# Reading a minibinder's interface with a nucleotide adenylyltransferase

The surface this binder covers joins a helical patch, where hydrophobic side chains lie among charged ones, to the exposed edge of a strand. It belongs to a probable nicotinate-nucleotide adenylyltransferase from Pseudomonadota.

Target sequence: MRVGLLGGSFNPPHQGHVYISDLAIKKLVLDQVWWIATKQNPLKEAKIYEGYVSRLQKCEKLIWNHSRLKIHHFDEIHTEKLIKKLKAKYKNIEFFWIMGADNLESFHRWKNFKKLISMIHIAIFAREKFLLKIKKFPAWNFIKQGKYSIFFTKNFDISSSKIRKNLHE

Starting minibinder, 66 residues: QEKSEEEVIKAFGDYFKERNIEDLDINNKKEYSGLIKFLAEMARKTKDPELKKLYLELALFVKELA

The predicted pose of the binder on its target:
Amino acid sequence: MRVGLLGGSFNPPHQGHVYISDLAIKKLVLDQVWWIATKQNPLKEAKIYEGYVSRLQKCEKLIWNHSRLKIHHFDEIHTEKLIKKLKAKYKNIEFFWIMGADNLESFHRWKNFKKLISMIHIAIFAREKFLLKIKKFPAWNFIKQGKYSIFFTKNFDISSSKIRKNLHE
Amino acid sequence: QEKSEEEVIKAFGDYFKERNIEDLDINNKKEYSGLIKFLAEMARKTKDPELKKLYLELALFVKELA
């Protein structure tokens, strides 16, 4: 069984998350993609940032009739520890970490990122604006030595930040 | 420099548009051989040294991933 892991704040979840999930299923021949919403909010403005439970409910509404997308709740804030626990619990599942190229820029700042890269296939989905930047990201020199995939996609101009901005204007 | 990067990004987007391509698996040489040829041709045509460098860098990056 082959499972993709899509981490994010999902604040709010949107069709871009569904699009990347579907593309990952097709390109990596995945059985499922698990959405893993973070409990911590990098934005500290409580008024514009919805609670964890509300974000999960919006994810469920968005994907309720999708047979291959699932929401998985984990009480772990560090991705390296999360993946270690998942691999120990589900020994018959091959996991793939799904990320956008925009998250790759800061990936080297993730706790134990080198260990994380060594234990999971990193699948990078790059919109065209990241085409010239991937090789310059600090984590790239470590990712290229392990298991990885890169998919260039057409520019998909929907993000949680844009949706939140529109709600306040 | 920023303007040159925007031009390369636009050319890449136009490559997708002209061929009705939704995505490319950079790790699959058969899916992206046309892209490498396109980038090399763009590098050959331009007289701007910065654009030429960017097109060549990108073509080499795509080729390295195979």
């Amino acid at each position: 069984m082959r499972v993709g892991l899509l981490g994010g704040s999902f604040n709010p979840p949107h069709q871009g998350h569904v699009y990347i999930s579907d593309l990952a299923i097709k390109k990596l021949v995945l059985d499922q993609v698990w959405w893993i919403a973070t409990k911590q909010n990098p934005l500290k403005e409580a008024k514009i940032y919805e609670g964890y439970v509300s974000r999960l409910q919006k994810c469920e509404k968005l994907i309720w009739n999708h047979s291959r997308l699932k929401i998985h709740h984990f009480d772990e804030i560090h991705t390296e520890k999360l993946i270690k626990k998942l691999k120990a619990k589900y020994k018959n599942i091959e996991f793939f970490w799904i990320m956008g190229a925009d998250n790759l820029e800061s990936f080297h700042r993730w706790k134990n990122f080198k260990k994380l890269i060594s234990m999971i296939h990193i699948a990078i989905f790059a919109r065209e604006k990241f085409l010239l930047k991937i090789k310059k990201f600090p984590a790239w020199n470590f990712i290229k030595q392990g298991k990885y995939s890169i998919f260039f996609t057409k520019n998909f101009d929907i993000s949680s930040s844009k949706i939140r901005k529109n709600l306040h204007e | 420099q920023e303007k040159s990067e925007e031009e390369v990004i636009k050319a890449f987007g136009d490559y997708f548009k002209e061929r009705n391509i939704e995505d490319l698996d950079i790790n699959n040489k058969k899916e992206y051989s046309g892209l490498i040829k396109f980038l090399a041709e763009m590098a050959r045509k331009t007289k701007d040294p910065e654009l030429k460098k960017l097109y060549l860098e990108l073509a080499l990056f795509v080729k390295e991933l195979a």

The binder's first and third helices rest against the target's helical patch, including L131, L132 and W140. A short binder strand and its flanking loops form backbone hydrogen bonds with target I150, F152 and K154. All structures and binding outcomes here are computational estimates, and none has been measured. Each trial modifies the running best, initially the starting design, and is compared with it.

## The binder's short strand

Trial 1. Would E22P with D25N make the binder better?

Prediction: Probably not; it looks unchanged, and neither replacement is kept. In the loop before the strand, E22 makes a backbone hydrogen bond and a salt bridge with target K154. Proline, lacking both an amide hydrogen and a charge, only grazes that lysine. N25 rests against target F151 as D25 does. The first helix also loses some packing, though a new salt bridge from binder E64 to target K144 may compensate.

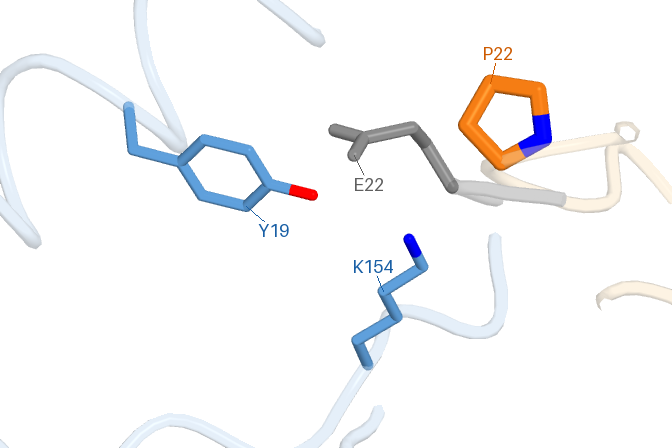
E22P near target Y19 and K154, with the old side chain gray, the new one orange and target residues blue. Only one of the repeated predictions is pictured each time, with dashes for its possible hydrogen bonds; the text counts only contacts that most of the models share.

Trial 2. What is your verdict on L24M with L54A: a help, a hindrance, or neither for binding?

Prediction: Neither, really, so the starting design stays. Strand position 24 bonds to target F152 through its backbone, which methionine does equally well. In the third helix, L54 only brushes target L132, so alanine has little to lose.

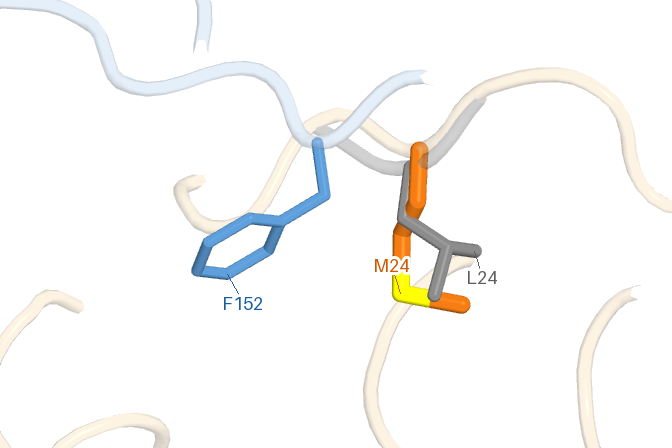
L24M beside target F152.

## The helical patch and the strand's flanks

Trial 3. How would binding shift if the binder took on I9T and F61I?

Prediction: It would probably not shift, and the pair is dropped. In the first helix, T9 keeps little of I9's contact with target E128 and K129. In the third, F61 lies against target I134, K135 and W140, while I61 retains only K135. New packing elsewhere, including binder L24 against target F152, may offset these losses.

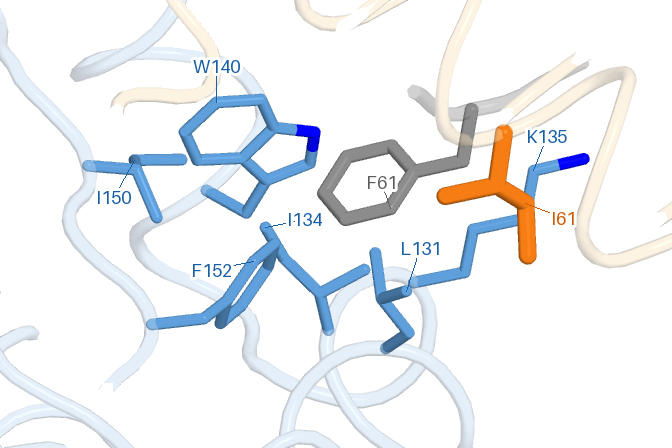
F61I among target I134, K135 and W140.

Trial 4. Would the variant with L58A and A66Q be a stronger or a weaker candidate?

Prediction: Stronger, it seems, and it becomes the running best. Alanine at third-helix position 58 still touches target L131 but gives up L132. The binder's terminal residue 66 has no lasting target contact before or after. The contacts do not explain the gain, and neither replacement can be credited alone.

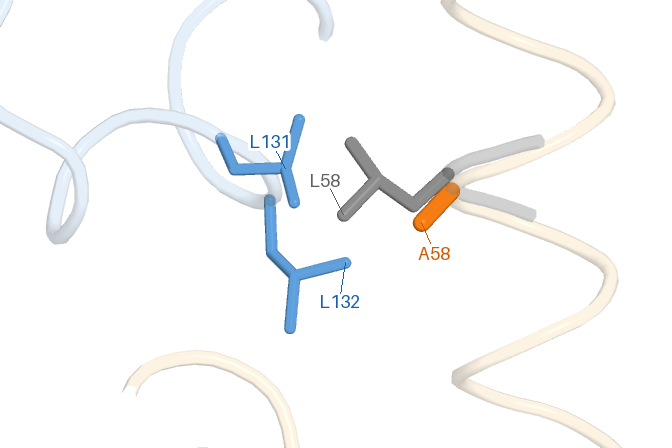
L58A beside target L131 and L132.

Trial 5. Would D25E with E31K improve the binder?

Prediction: Probably not; it looks unchanged, and the running best stands. Strand residue 25 leaves target F151 and merely skims K27. Reversing the charge at position 31, in the second helix, removes a salt bridge to target K27, and binder N27 loses its contacts too. These interactions appear dispensable here.

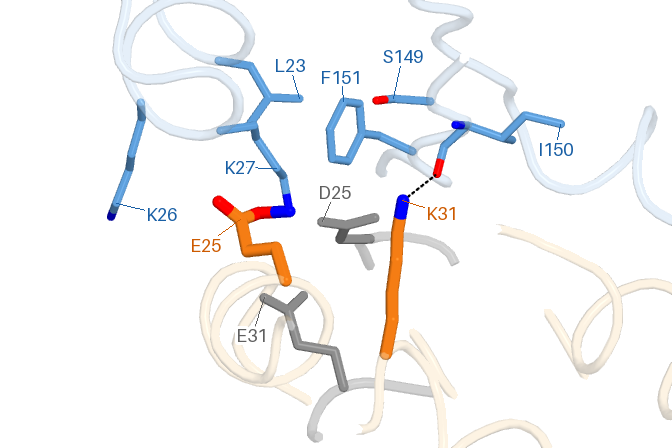
D25E and E31K near target K27 and F151.

Trial 6. Is F61Y a help, a hindrance, or neither for binding?

Prediction: A hindrance, so F61 stays. Tyrosine hydrogen-bonds to the backbone of target L131, I134 and K135, but its packing moves from I134 and W140 to L131 and L132. Binder A58 and L65 also lose contacts. Satisfying the added hydroxyl may pull the ring out of a better hydrophobic fit.

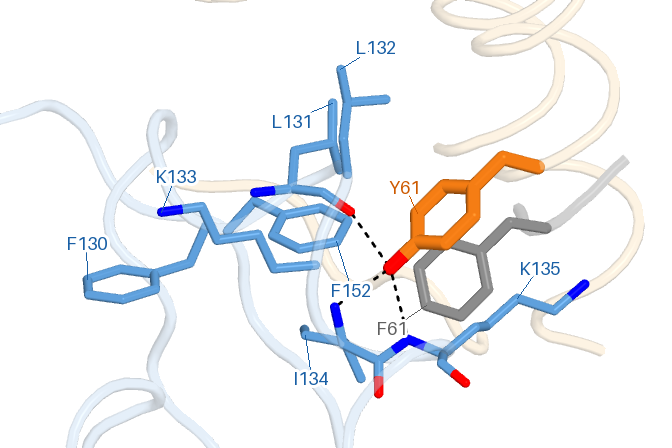
F61Y with target L131, L132, I134 and K135.

Trial 7. How would binding respond to F12V, I26M and F61W together?

Prediction: It would probably not shift, and the set is not kept. In the first helix, valine retains target L131 but loses F12's reach to E128 and F152. M26, just after the strand, preserves isoleucine's contacts. The larger W61 gives up target W140 while adding L131, I150 and F152. A level result like this can conceal opposing effects.

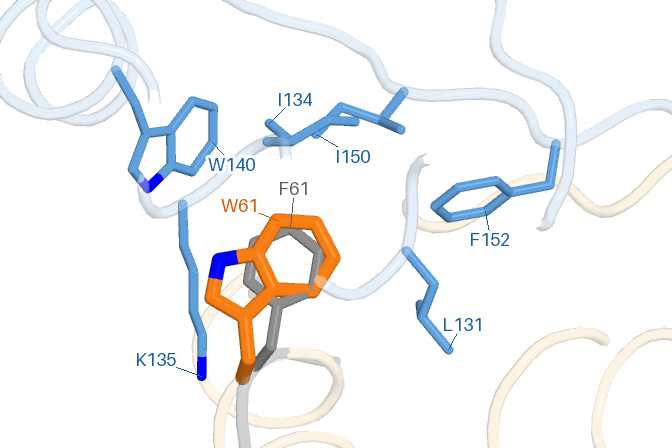
F61W among target L131, I134, K135, W140, I150 and F152.

Trial 8. Would E22T with A58V give a stronger or a weaker candidate?

Prediction: Neither; it seems equivalent, leaving the running best in place. T22 keeps the backbone bond to target K154 and also leans against that residue. V58 regains target L132, while binder D23 and N27 lose some packing. Restoring the L132 contact brings no evident net benefit in this pairing.

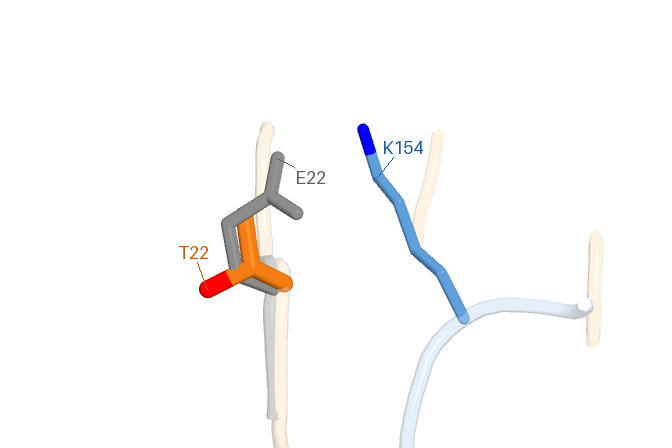
E22T beside target K154.

## The hydrophobic surface between helices and strand

Trial 9. Would I26E, F61N and L65A make the binder better?

Prediction: Probably not; it looks far worse and is discarded. In the running best, these binder residues together cover target I134, W140, Y148, I150 and F152. The variant cannot be placed reliably on the target, so its contacts are unknown. A charge, a polar amide and a small methyl group are plausibly poor cover for so much nonpolar surface.

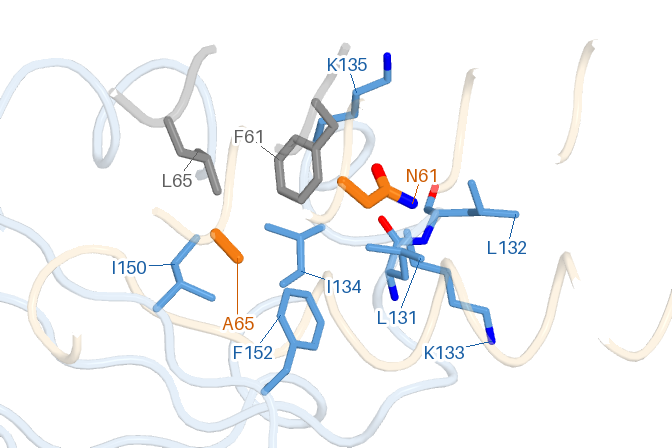
F61N and L65A, with the variant laid onto the earlier design's pose, near target I134, K135, I150 and F152.

Trial 10. How would you judge I9E, D25Y and F61L: a help, a hindrance, or neither?

Prediction: A hindrance, and none is kept. No dependable bound arrangement emerges. Glutamate puts a charge where I9 meets target E128 and K129, tyrosine adds bulk where D25 meets F151, and leucine removes the ring facing target W140. Any of these could contribute.

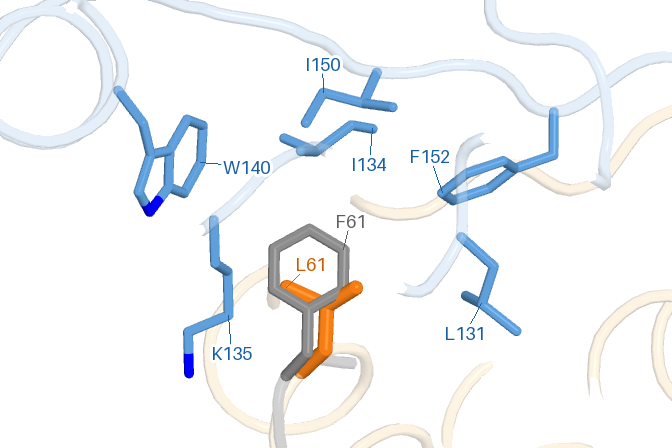
F61L near target I134, K135 and W140.

Trial 11. What would happen to binding with F12W and L65W?

Prediction: It would likely weaken greatly, so both are rejected. F12 fits against target E128, L131 and F152, and L65, at the end of the third helix, against target W140, Y148 and I150. The variant's placement is uncertain. One or both tryptophans may be too bulky, even for a largely hydrophobic site.

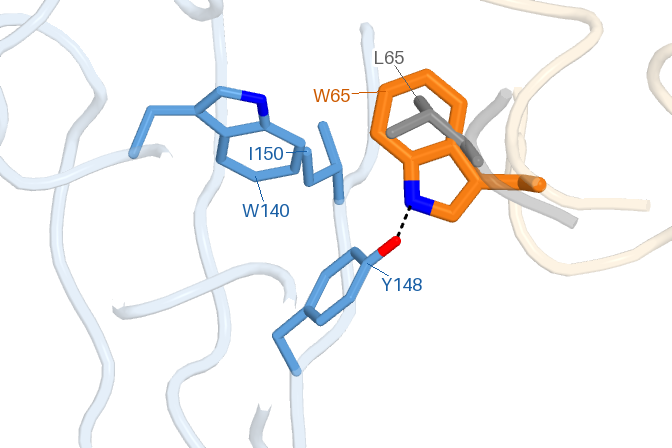
L65W near target W140, Y148 and I150.

Trial 12. Would I26M alone make a stronger or a weaker candidate?

Prediction: Much stronger, it seems, and it becomes the running best. Like isoleucine, methionine bonds to the backbone of target I150 and nestles against I150 and F152. Elsewhere, binder F16 gains packing with target E128, and binder E22 with target K154. Since position 26 keeps the same partners, its flexible, unbranched side chain may simply fit them better. By comparison, F12V and F61W together appear to cancel this benefit in trial 7.

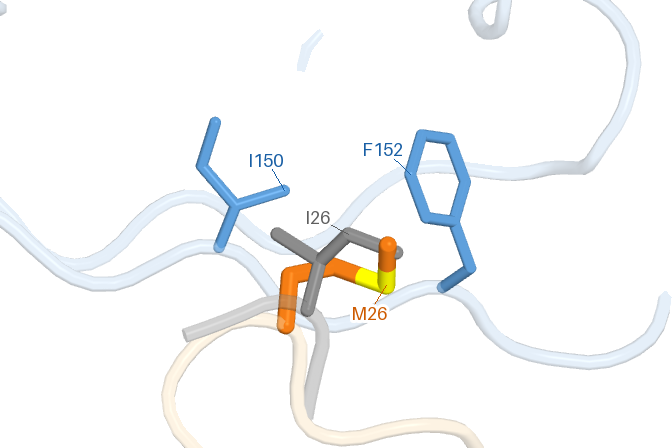
I26M against target I150 and F152.

## The strand edge and the helices beside it

Trial 13. Would L24M on its own make the binder better?

Prediction: Probably not; it looks unchanged, and L24 stays. The backbone bond to target F152 persists, as in trial 2, suggesting that the main chain does the work here. Binder F16 loses touch with target E128 at no apparent cost.

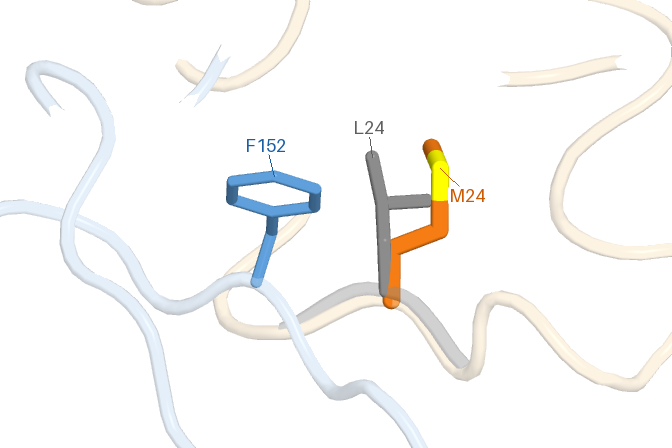
L24M next to target F152.

Trial 14. Are F16Y and F61V a help, a hindrance, or neither for binding?

Prediction: A large hindrance, and the pair is dropped. In the first helix, Y16 trades target E128 and F152 for T153 and K154. V61 touches target L131 and K135 but loses I134 and W140, and the salt bridge from binder E5 to target K136 disappears. Losing I134 and W140 is tolerated in trial 3, so that alone may not account for the fall.

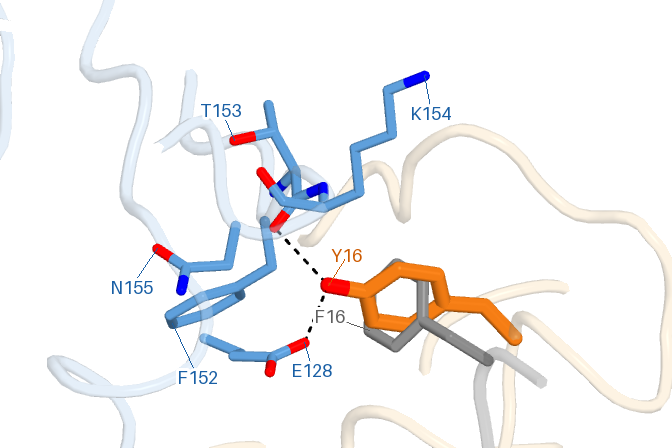
F16Y among target E128, F152, T153 and K154.

Trial 15. How would binding shift with I9A, F12S and E22H?

Prediction: It would likely weaken sharply, so the running best stands. A9 keeps only target K129, and the small, polar S12 loses F152 and scarcely reaches E128 and L131. H22 retains the backbone bond to target K154, with a further hydrogen bond in place of the salt bridge. Stripping hydrophobic bulk from the first helix is a likely cause, though the trial does not isolate it.

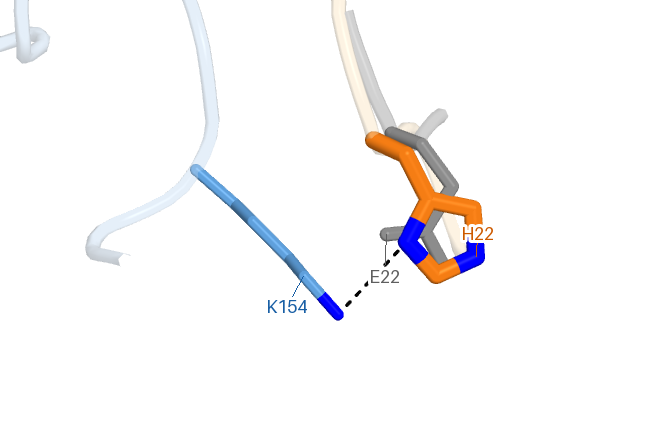
E22H beside target K154.

Trial 16. Would the variant with F16M and D23N be a stronger or a weaker candidate?

Prediction: Stronger, it seems, and both replacements are carried forward. M16 lies against target K154 instead of E128 and F152. On the strand, N23 keeps target L23, gives up T153 and the salt bridge to K27, and gains a hydrogen bond to target Y19. The neutral amide, the flexible methionine or both may suit this end of the site better.

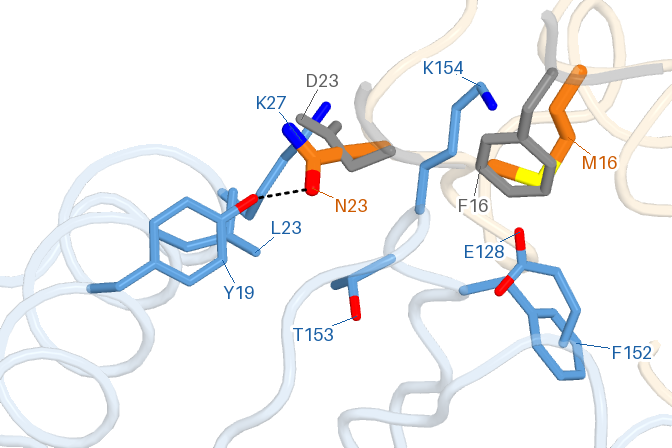
D23N and F16M near target Y19, L23, K27 and K154.

Trial 17. Would N27G, A58L and F61W improve the binder?

Prediction: Probably, yes, and this becomes the running best. Glycine in the loop gives up N27's hydrogen bonds to the backbone of target Y148 and I150. The restored L58 reaches target L132 as well as L131, while W61 holds target I134, K135 and W140 and adds I150. Broader hydrophobic packing may outweigh the lost bonds, but the credit belongs to the set.

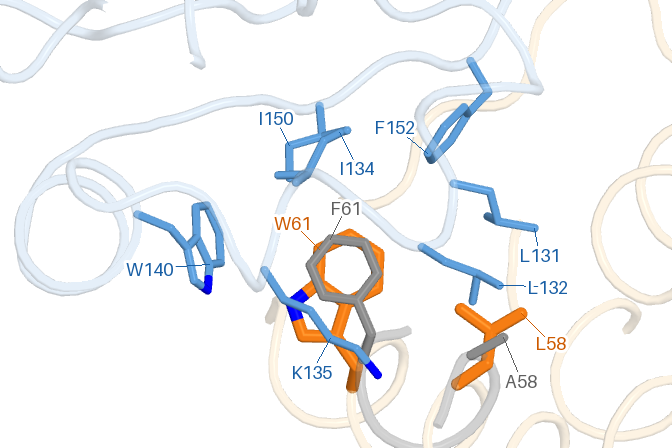
F61W and A58L with target L131, L132, I134, K135, W140 and I150.

Trial 18. What is your verdict on F12V: a help, a hindrance, or neither?

Prediction: A hindrance, so F12 stays. Valine touches target L131 but falls short of E128 and F152, and binder M16 loses target K154. The phenyl ring seems to bridge the target's helix and strand, and its loss may also be what holds back trial 7.

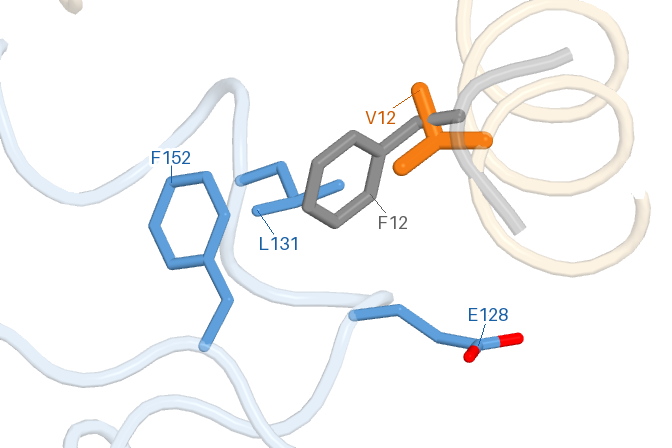
F12V near target E128, L131 and F152.

## The whole interface

The best design overall comes from trial 17 and is predicted to be far better than the start, with a confidently modelled interface. It carries F16M, D23N, I26M, N27G, F61W and A66Q.

Final sequence: QEKSEEEVIKAFGDYMKERNIENLDMGNKKEYSGLIKFLAEMARKTKDPELKKLYLELALWVKELQ

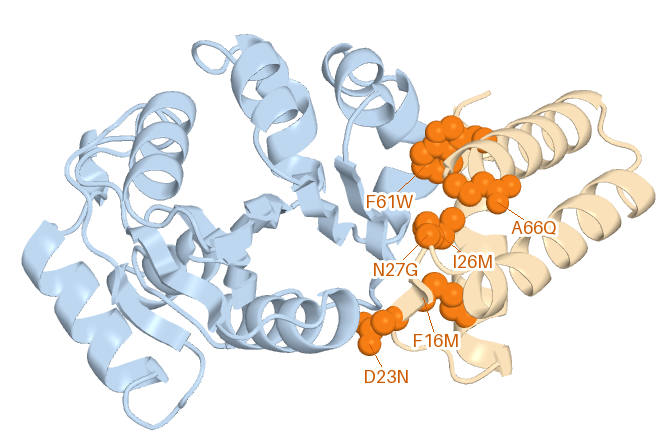
The final complex, with the target pale blue, the binder pale orange and side chains that differ from the start as orange spheres.

The predictions favor a binder that pairs with the target's strand edge and covers the hydrophobic surface beside it. Binder positions 22, 24 and 26 supply backbone bonds to target K154, F152 and I150. Positions 22 and 24 tolerate some change, whereas methionine at 26 gives the clearest gain from a single replacement.

On the binder's helices, they favor phenylalanine at 12, spanning target L131 and F152, and phenylalanine or tryptophan at 61, against target I134 and W140, although isoleucine at 61 is tolerated in one pairing. Binder I9, L58 and L65 complete the cover, with alanine and valine also accepted at 58. Methionine at 16 and asparagine at 23 are favored as a pair.

The predictions argue against shrinking F12 or placing tyrosine at 61. They also disfavor, as combinations, tryptophans at 12 and 65, tyrosine at 16 with valine at 61, and polar or tiny side chains across 26, 61 and 65. Several salt bridges appear expendable, so the priority they suggest is well-fitted nonpolar side chains alongside the paired strand.